Interviewer: What surface does the binder cover on this target, a DUF4176 domain-containing protein from Streptococcus?

Designer: It covers a largely hydrophobic patch of strands, helices and loops, along with the acidic C-terminal tail. All structures and binding effects here are computed, not measured.

Interviewer: The target sequence is: MKEEQMILFARALSRCNLSEKDQEVLTVVAMTLSGHPDVFRACYIAFMNDEPSYHYHPMIGAPLEFFYEKELVRIRRLQEEVILPRSLFIQYASYVDLCLSRIYPLGSVVELDRELLPKDLVESFESEQMDFFVVLSGRRVDLANGHYVDYIGHGYPFGLRFDTSPLFLSNLFIKRVVSEGYSDTVDEHYCQEALRKDYLDAGLISSVYAEEEVNED

The starting 65-residue minibinder is: MTAAQRRLLRALRRELRALVRRYRAIKNSGDKSSGAMFRKYNLRVQIQLVKNKIRYLEDVFRRMS

Folding the sequences together gives this model.
Amino acid sequence: MKEEQMILFARALSRCNLSEKDQEVLTVVAMTLSGHPDVFRACYIAFMNDEPSYHYHPMIGAPLEFFYEKELVRIRRLQEEVILPRSLFIQYASYVDLCLSRIYPLGSVVELDRELLPKDLVESFESEQMDFFVVLSGRRVDLANGHYVDYIGHGYPFGLRFDTSPLFLSNLFIKRVVSEGYSDTVDEHYCQEALRKDYLDAGLISSVYAEEEVNED
Amino acid sequence: MTAAQRRLLRALRRELRALVRRYRAIKNSGDKSSGAMFRKYNLRVQIQLVKNKIRYLEDVFRRMS
């Protein structure tokens, strides 16, 4: 975890009208979630599916427990508990993702979690004996509505073709990184300044955390 | 606007209506599966991209008139 990312996250969290104690607990929770993307995904998917709770019980380290009530989310770690309105939990998750989630280099190949894909897409890949690999060509693409899409990609090995459609991906759909694309200090600076800091300052959030209001206007 | 410009915008608005219809069908079905979540996510992005294209073209066509 880079120091610059944690500083940015602390700034984001300070906007949330939370006690210093709650901010301290939530920062420790955020370090765990960002360090374990599978736990973060599972935690948030359970929340979106209106499950009653999600529990993370590692062999080493503190357990995390999330209890999803109608208007509240309770987060427990050791002897500490934080209670958030649901809207504030969503905002918190969006800040964990924006500030702390890894941003894979352009040209990275990722494996999608087949359990999160629609059956016809799964069948399409399996009928060709293909892995669920996607080559990433876009990252945190601003939709000009206050939201960004985490990634744009195309199926491996076909890539971008006129007869194929791009896939729009959130971090929730990515199981692992198969191969990292090229990255150097130019990319690191771009990610930190343009895709994290500038987006936070502009109030952008990942479309995963946006309200589901869709109309023809 | 020219007739060609009107035809283009009508085609885009038809595409937009079709996308919104697909999204609403999933939302109204109550399907909370991960597959439905994936499809809704992709539809939301596609919808916004078509909206952005319509707004851009309307602005361009206005400046040309």
């Amino acid at each position: 975890m880079k120091e610059e990312q944690m500083i940015l996250f602390a700034r984001a969290l300070s906007r949330c009208n939370l006690s210093e104690k709650d901010q301290e607990v939530l920062t420790v929770v955020a370090m765990t979630l960002s360090g374990h993307p599978d736990v973060f995904r599972a935690c948030y998917i359970a929340f979106m599916n209106d499950e009653p709770s999600y529990h993370y019980h590692p062999m080493i380290g503190a357990p995390l427990e999330f209890f999803y009530e109608k208007e509240l989310v309770r987060i427990r770690r050791l002897q500490e508990e934080v209670i958030l309105p649901r809207s504030l939990f969503i905002q918190y998750a969006s800040y964990v993702d924006l500030c702390l989630s890894r941003i894979y280099p352009l040209g990275s190949v990722v494996e999608l979690d087949r359990e999160l894909l629609p059956k016809d897409l799964v069948e399409s890949f399996e009928s060709e004996q293909m892995d669920f690999f996607v080559v990433l060509s876009g990252r945190r693409v601003d939709l000009a509505n206050g939201h960004y899409v985490d990634y744009i990609g195309h199926g491996y090995p076909f890539g971008l073709r006129f007869d194929t459609s791009p896939l729009f991906l959130s971090n929730l759909f990515i199981k692992r990184v198969v191969s990292e694309g090229y990255s150097d200090t130019v990319d690191e600076h771009y990610c930190q300044e343009a895709l994290r800091k500038d987006y936070l300052d502009a109030g952008l959030i990942s479309s995963v955390y946006a309200e589901e209001e869709v109309n023809e206007d | 606007m020219t007739a060609a410009q009107r035809r283009l915008l009508r085609a885009l608005r038809r595409e937009l209506r079709a996308l919104v219809r697909r999204y609403r069908a999933i939302k109204n079905s109550g399907d909370k599966s991960s597959g439905a979540m994936f499809r809704k996510y992709n539809l939301r992005v596609q919808i916004q991209l078509v909206k952005n294209k319509i707004r851009y073209l309307e602005d361009v066509f206005r400046r040309m008139s």

How do they meet?

Designer: The binder's second helix lies across target Leu117, Leu143, Phe168 and Phe173, while its first helix follows the tail around target Val214 and Glu216. Each mutant is compared with the incumbent, the best design so far.

Interviewer: Should N42Q bind worse than the starting design?

Designer: No, it should bind better, and it becomes the incumbent. On the second helix, asparagine and glutamine both lie against target Phe168 and hydrogen-bond to its backbone. The longer amide may reach more comfortably, but the contacts don't explain the gain, and some elsewhere are lost.

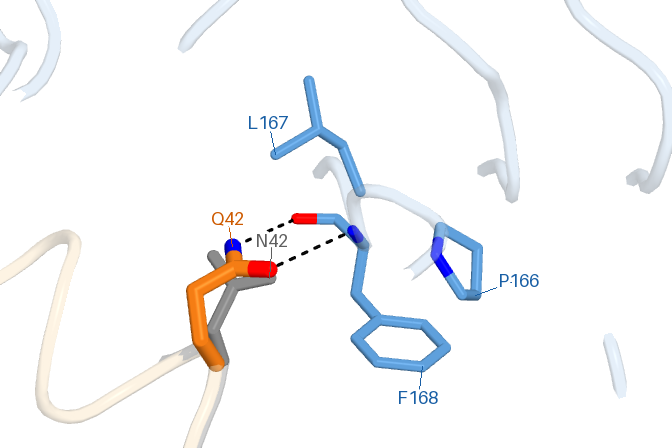
N42Q is shown with the old side chain in gray, the new one in orange, and target Pro166, Leu167 and Phe168 in blue. Each close-up shows one of several predicted models, with close polar atoms joined by dashes; only those that persist from model to model count as bonds in the text.

Interviewer: Does V50L outperform the incumbent?

Designer: No, predicted performance is on par, so valine stays. Neither side chain makes lasting contact with the target from this spot on the second helix.

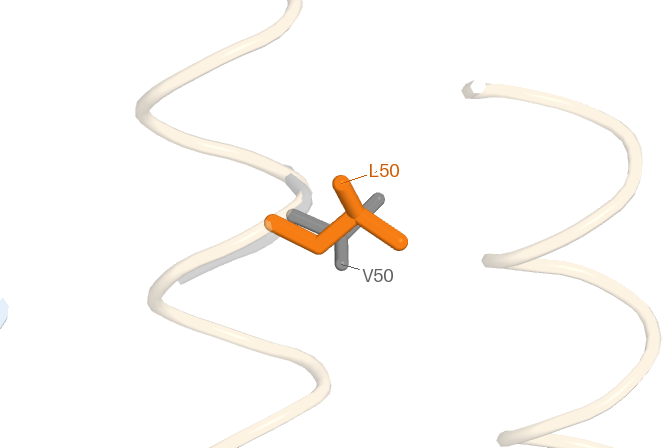
V50L is shown with no target residue near enough to draw.

Interviewer: Does L16I reduce affinity?

Designer: No, computed affinity seems steady. Either isomer rests against target Glu216 from the first helix, although binder Ile47 loses touch with target Val214 in the mutant. Leucine remains.

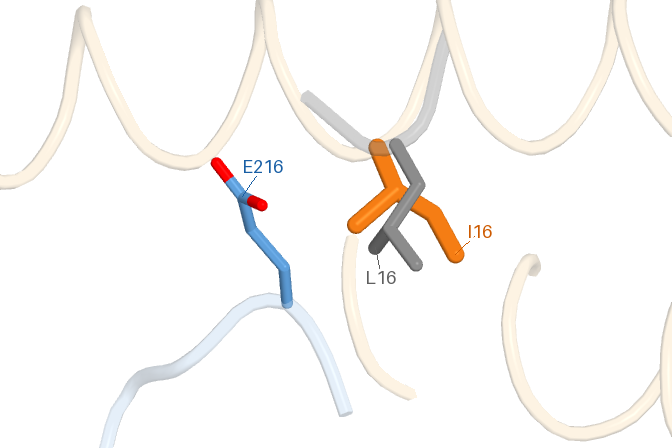
L16I is shown beside target Glu216.

Interviewer: I only have budget for mutants that improve binding. Does G35K qualify?

Designer: It doesn't; predicted binding goes down. Glycine, early in the second helix, only grazes target Leu116, Leu117 and Pro118. Lysine leans on Leu117 and Pro118 and hydrogen-bonds to the Leu117 backbone. Added contacts don't explain a loss, though fitting a long side chain here may carry a cost.

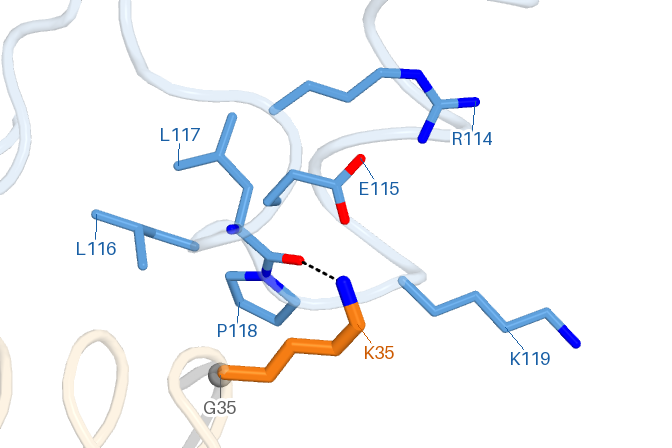
G35K is shown with the target stretch from Arg114 to Lys119.

Interviewer: Should V45Y bind worse than the incumbent?

Designer: Yes, far worse, by prediction. Valine, midway along the second helix, nestles against target Val149 and Phe168. Tyrosine also reaches target Leu143, but binder Leu49 loses that contact and binder Tyr41 loses target Val208. The ring probably crowds its neighbours.

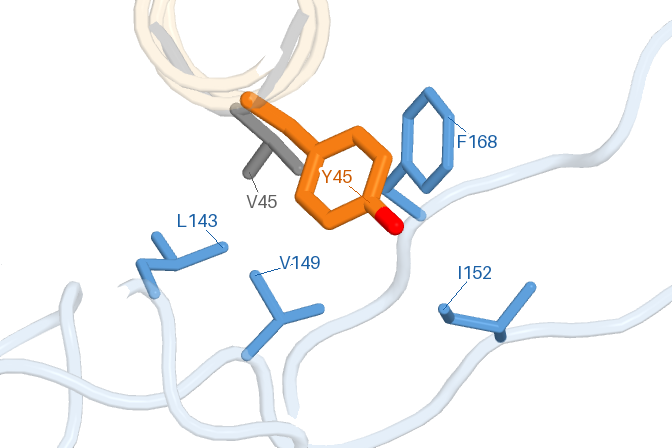
V45Y is shown among target Leu143, Val149, Ile152 and Phe168.

Interviewer: Is it fair to say V45E outperforms the incumbent?

Designer: No, it is predicted to underperform. Glutamate keeps valine's contacts and adds a hydrogen bond to target Ser207, which probably cannot repay the cost of drawing a charge out of water into hydrophobic surroundings.

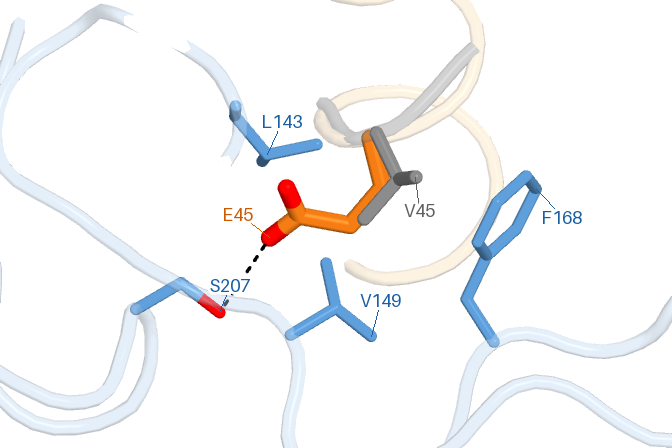
V45E is shown with target Leu143, Val149, Phe168 and Ser207.

Interviewer: Does N52S reduce affinity?

Designer: Yes, modelled affinity seems to decrease. Farther along the second helix, both asparagine and serine hydrogen-bond to the backbone of target Leu143, so the contacts leave this unexplained. Asparagine's extra reach may give better geometry.

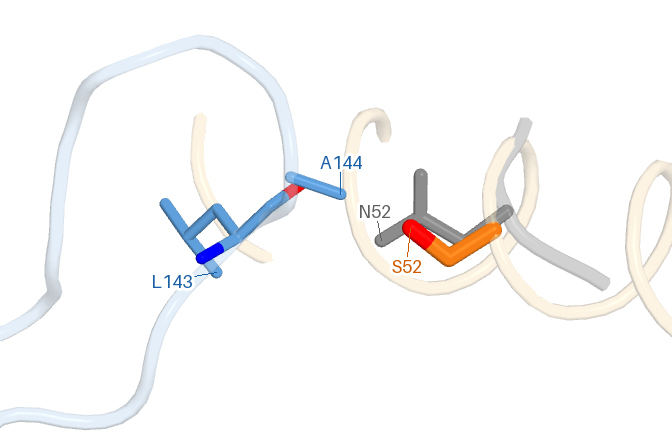
N52S is shown next to target Leu143 and Ala144.

Interviewer: Does Y41F earn a place in my budget?

Designer: It doesn't; predicted binding is flat. Both rings, on the second helix, touch target Val149, Phe168, Leu169, Phe173, Ser207 and Val208. Removing the hydroxyl removes the hydrogen bond to Ser207, which apparently contributes little.

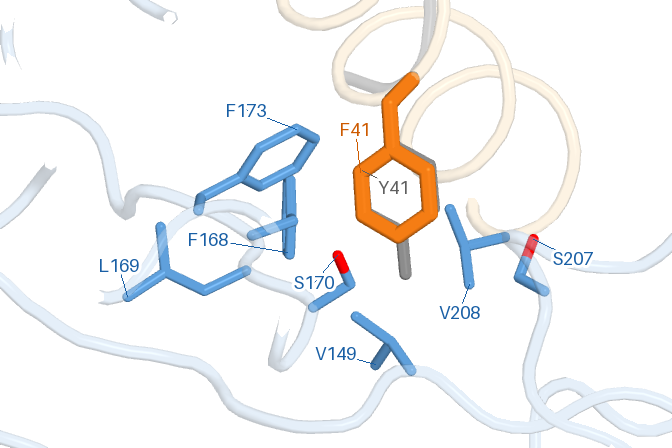
Y41F is shown amid target Val149, Phe168, Leu169, Phe173, Ser207 and Val208.

Interviewer: In deciding what to keep, should I expect Q42Y to bind worse?

Designer: Yes, it is expected to fall below the incumbent. Tyrosine touches target Leu167 and Phe168, but trades glutamine's hydrogen bond to the Phe168 backbone for one to the backbone of target Pro166. A slender amide seems to suit this strand better than a ring.

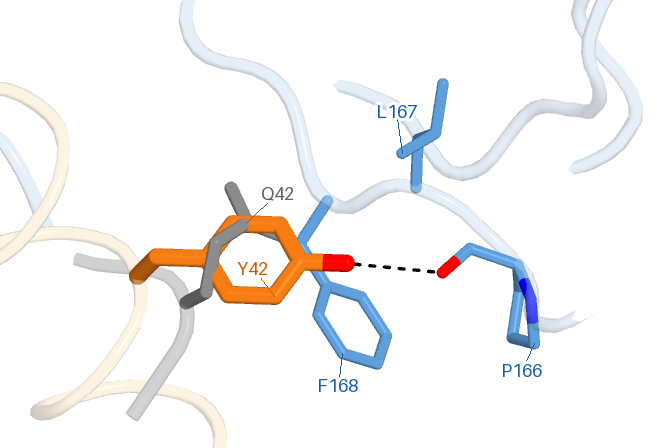
Q42Y is shown alongside target Pro166, Leu167 and Phe168.

Interviewer: Does R44H outperform the incumbent?

Designer: No, it underperforms in the predictions. Arginine extends from the second helix to hydrogen-bond with the backbone of target Ser207 and Ala210. Histidine merely brushes target Asn145, Ser207 and Val214, and is probably too short to replace those bonds.

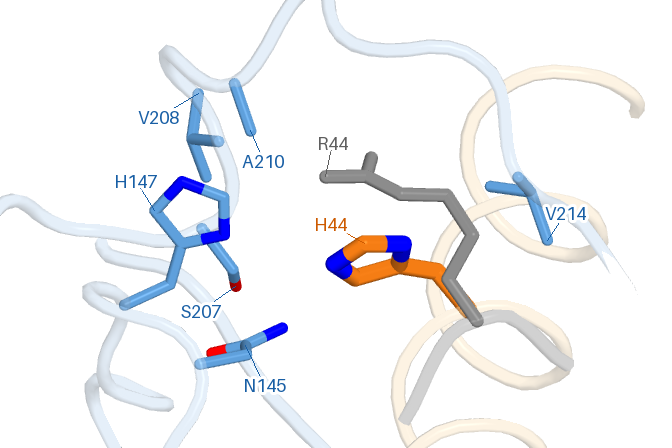
R44H is shown with target Asn145, His147, Ser207, Val208, Ala210 and Val214.

Interviewer: Does V45W lower affinity?

Designer: Yes, computed affinity falls sharply. Tryptophan keeps valine's partners and adds target Leu143, Asn145, Tyr148 and Ser207, while binder Tyr41 loses its packing against target Ser207 and Val208. As with tyrosine here, bulk seems to disturb the surrounding fit.

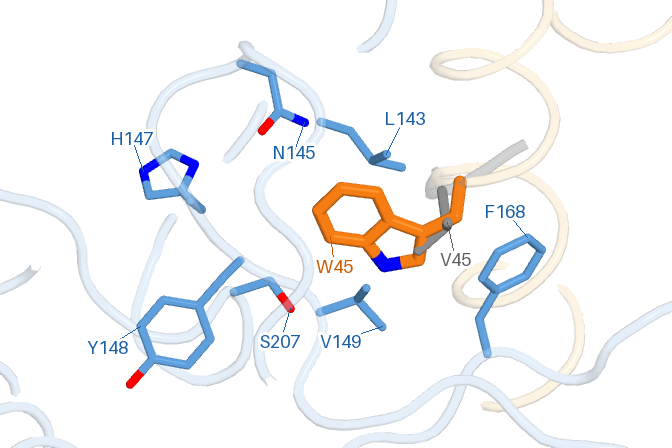
V45W is shown among target Leu143, Asn145, Tyr148, Val149, Phe168 and Ser207.

Interviewer: Does F38W qualify as an improvement?

Designer: It doesn't; modelled binding is level, so phenylalanine stays. From the second helix it sits against target Leu117, Pro118, Leu121 and Phe173. Tryptophan also reaches target Leu112, Leu167 and Leu169. This hydrophobic patch seems to accept a larger ring without rewarding it.

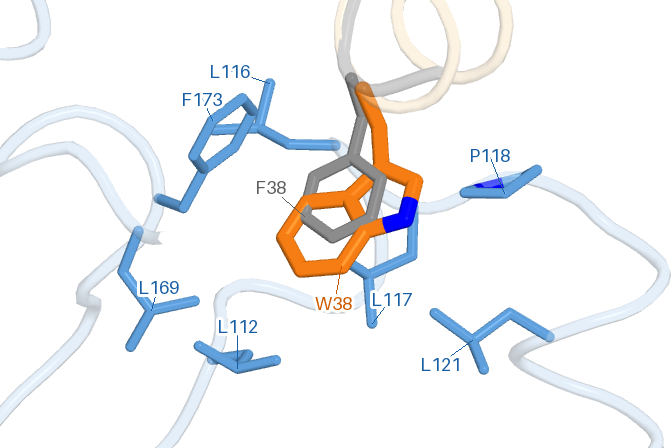
F38W is shown with target Leu112, Leu117, Pro118, Leu121, Leu169 and Phe173.

Interviewer: Should Q42E bind worse than the incumbent?

Designer: Yes, the prediction is worse. Glutamate retains the hydrogen bond to the backbone of target Phe168 but no longer nestles against that residue. Though shaped like glutamine, its side chain is charged and cannot donate hydrogen bonds, which may suit this strand poorly.

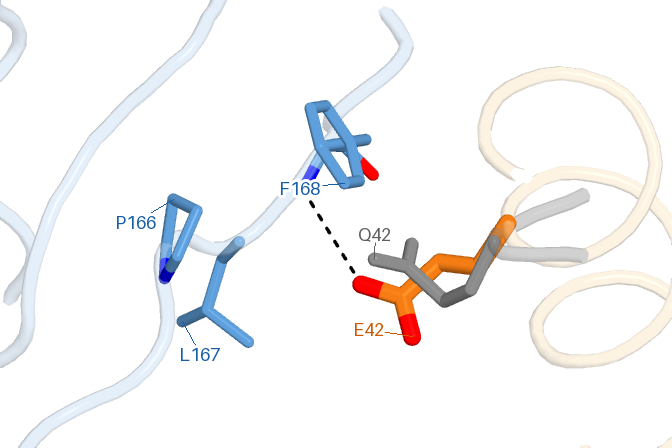
Q42E is shown beside target Pro166, Leu167 and Phe168.

Interviewer: Is it fair to say Y41L outperforms the incumbent?

Designer: Yes, it is predicted to, and it joins N42Q in the new incumbent. Leucine still touches target Leu169, Ser207 and Val208, but gives up target Val149, Phe168 and Phe173 and the hydrogen bond to Ser207. Elsewhere, binder Val20 gains target Asn215, and binder Lys32 gains target Asn49 and Asp50, while binder Arg44 and Gln48 shed contacts. The smaller side chain may let the helices settle better.

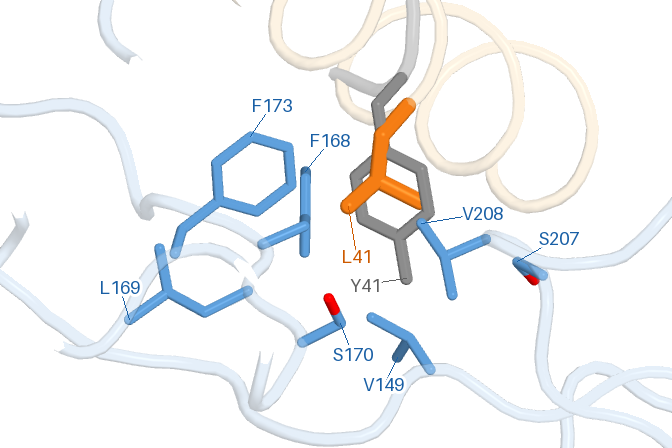
Y41L is shown amid target Val149, Phe168, Leu169, Phe173, Ser207 and Val208.

Interviewer: Does R17K reduce affinity?

Designer: No, predicted affinity seems steady, and arginine stays. Both residues lie against target Glu216 from the first helix, keeping a positive charge near the acidic tail.

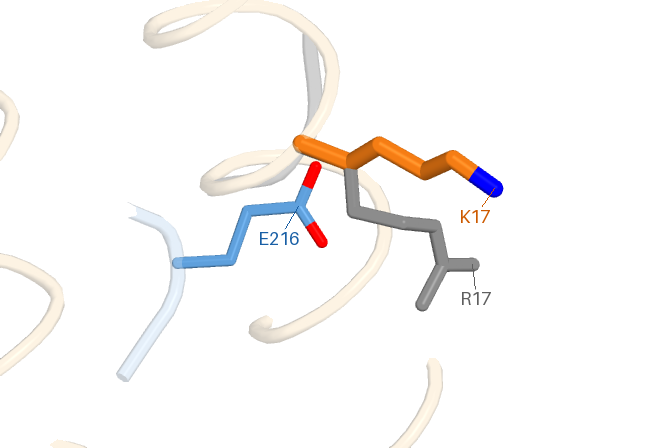
R17K is shown next to target Glu216.

Interviewer: Does K27R qualify for my budget?

Designer: It doesn't; computed binding is flat, so lysine stays. Either side chain forms a salt bridge from the first helix to target Glu213. Binder Arg24 gains a bridge to that glutamate too, while binder Lys51 loses a hydrogen bond to the backbone of target Asp217.

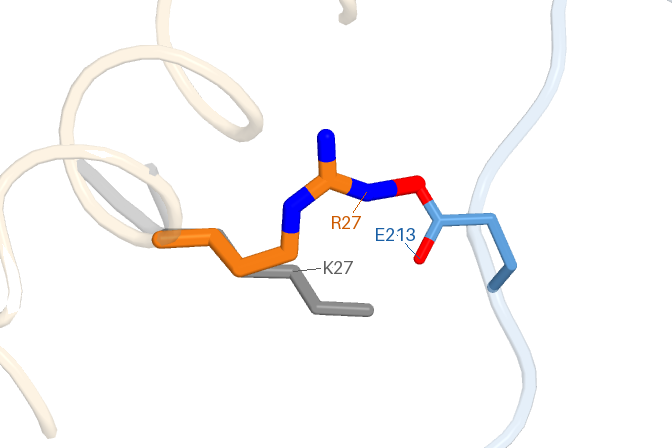
K27R is shown beside target Glu213.

Interviewer: Which design is best overall?

Designer: N42Q/Y41L, which is predicted to bind far better than the start and has a confidently modelled interface. Its sequence is: MTAAQRRLLRALRRELRALVRRYRAIKNSGDKSSGAMFRKLQLRVQIQLVKNKIRYLEDVFRRMS

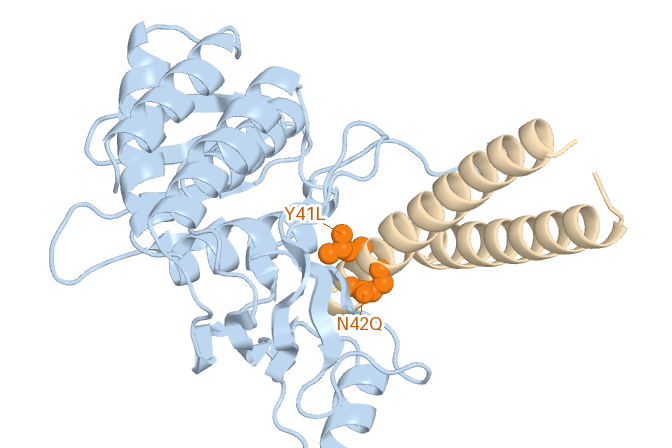
The whole complex is shown with the target in pale blue, the binder in pale orange and the N42Q/Y41L side chains as orange spheres.

Interviewer: What does this target want from a binder?

Designer: The predictions favor a second helix with well-sized hydrophobic side chains: either phenylalanine or tryptophan at 38, leucine over an aromatic at 41, and compact valine at 45. Around them, they favor polar side chains that reach the target's backbone: binder Gln42 to Phe168, Asn52 to Leu143, and Arg44 to the tail, at Glu212 in the best design. Beside that acidic tail, binder positions 17 and 27 accept either lysine or arginine.

They argue against large rings or glutamate at binder position 45, tyrosine or glutamate at 42, histidine at 44, serine at 52, and lysine in place of Gly35. Fit seems to matter more than added contacts.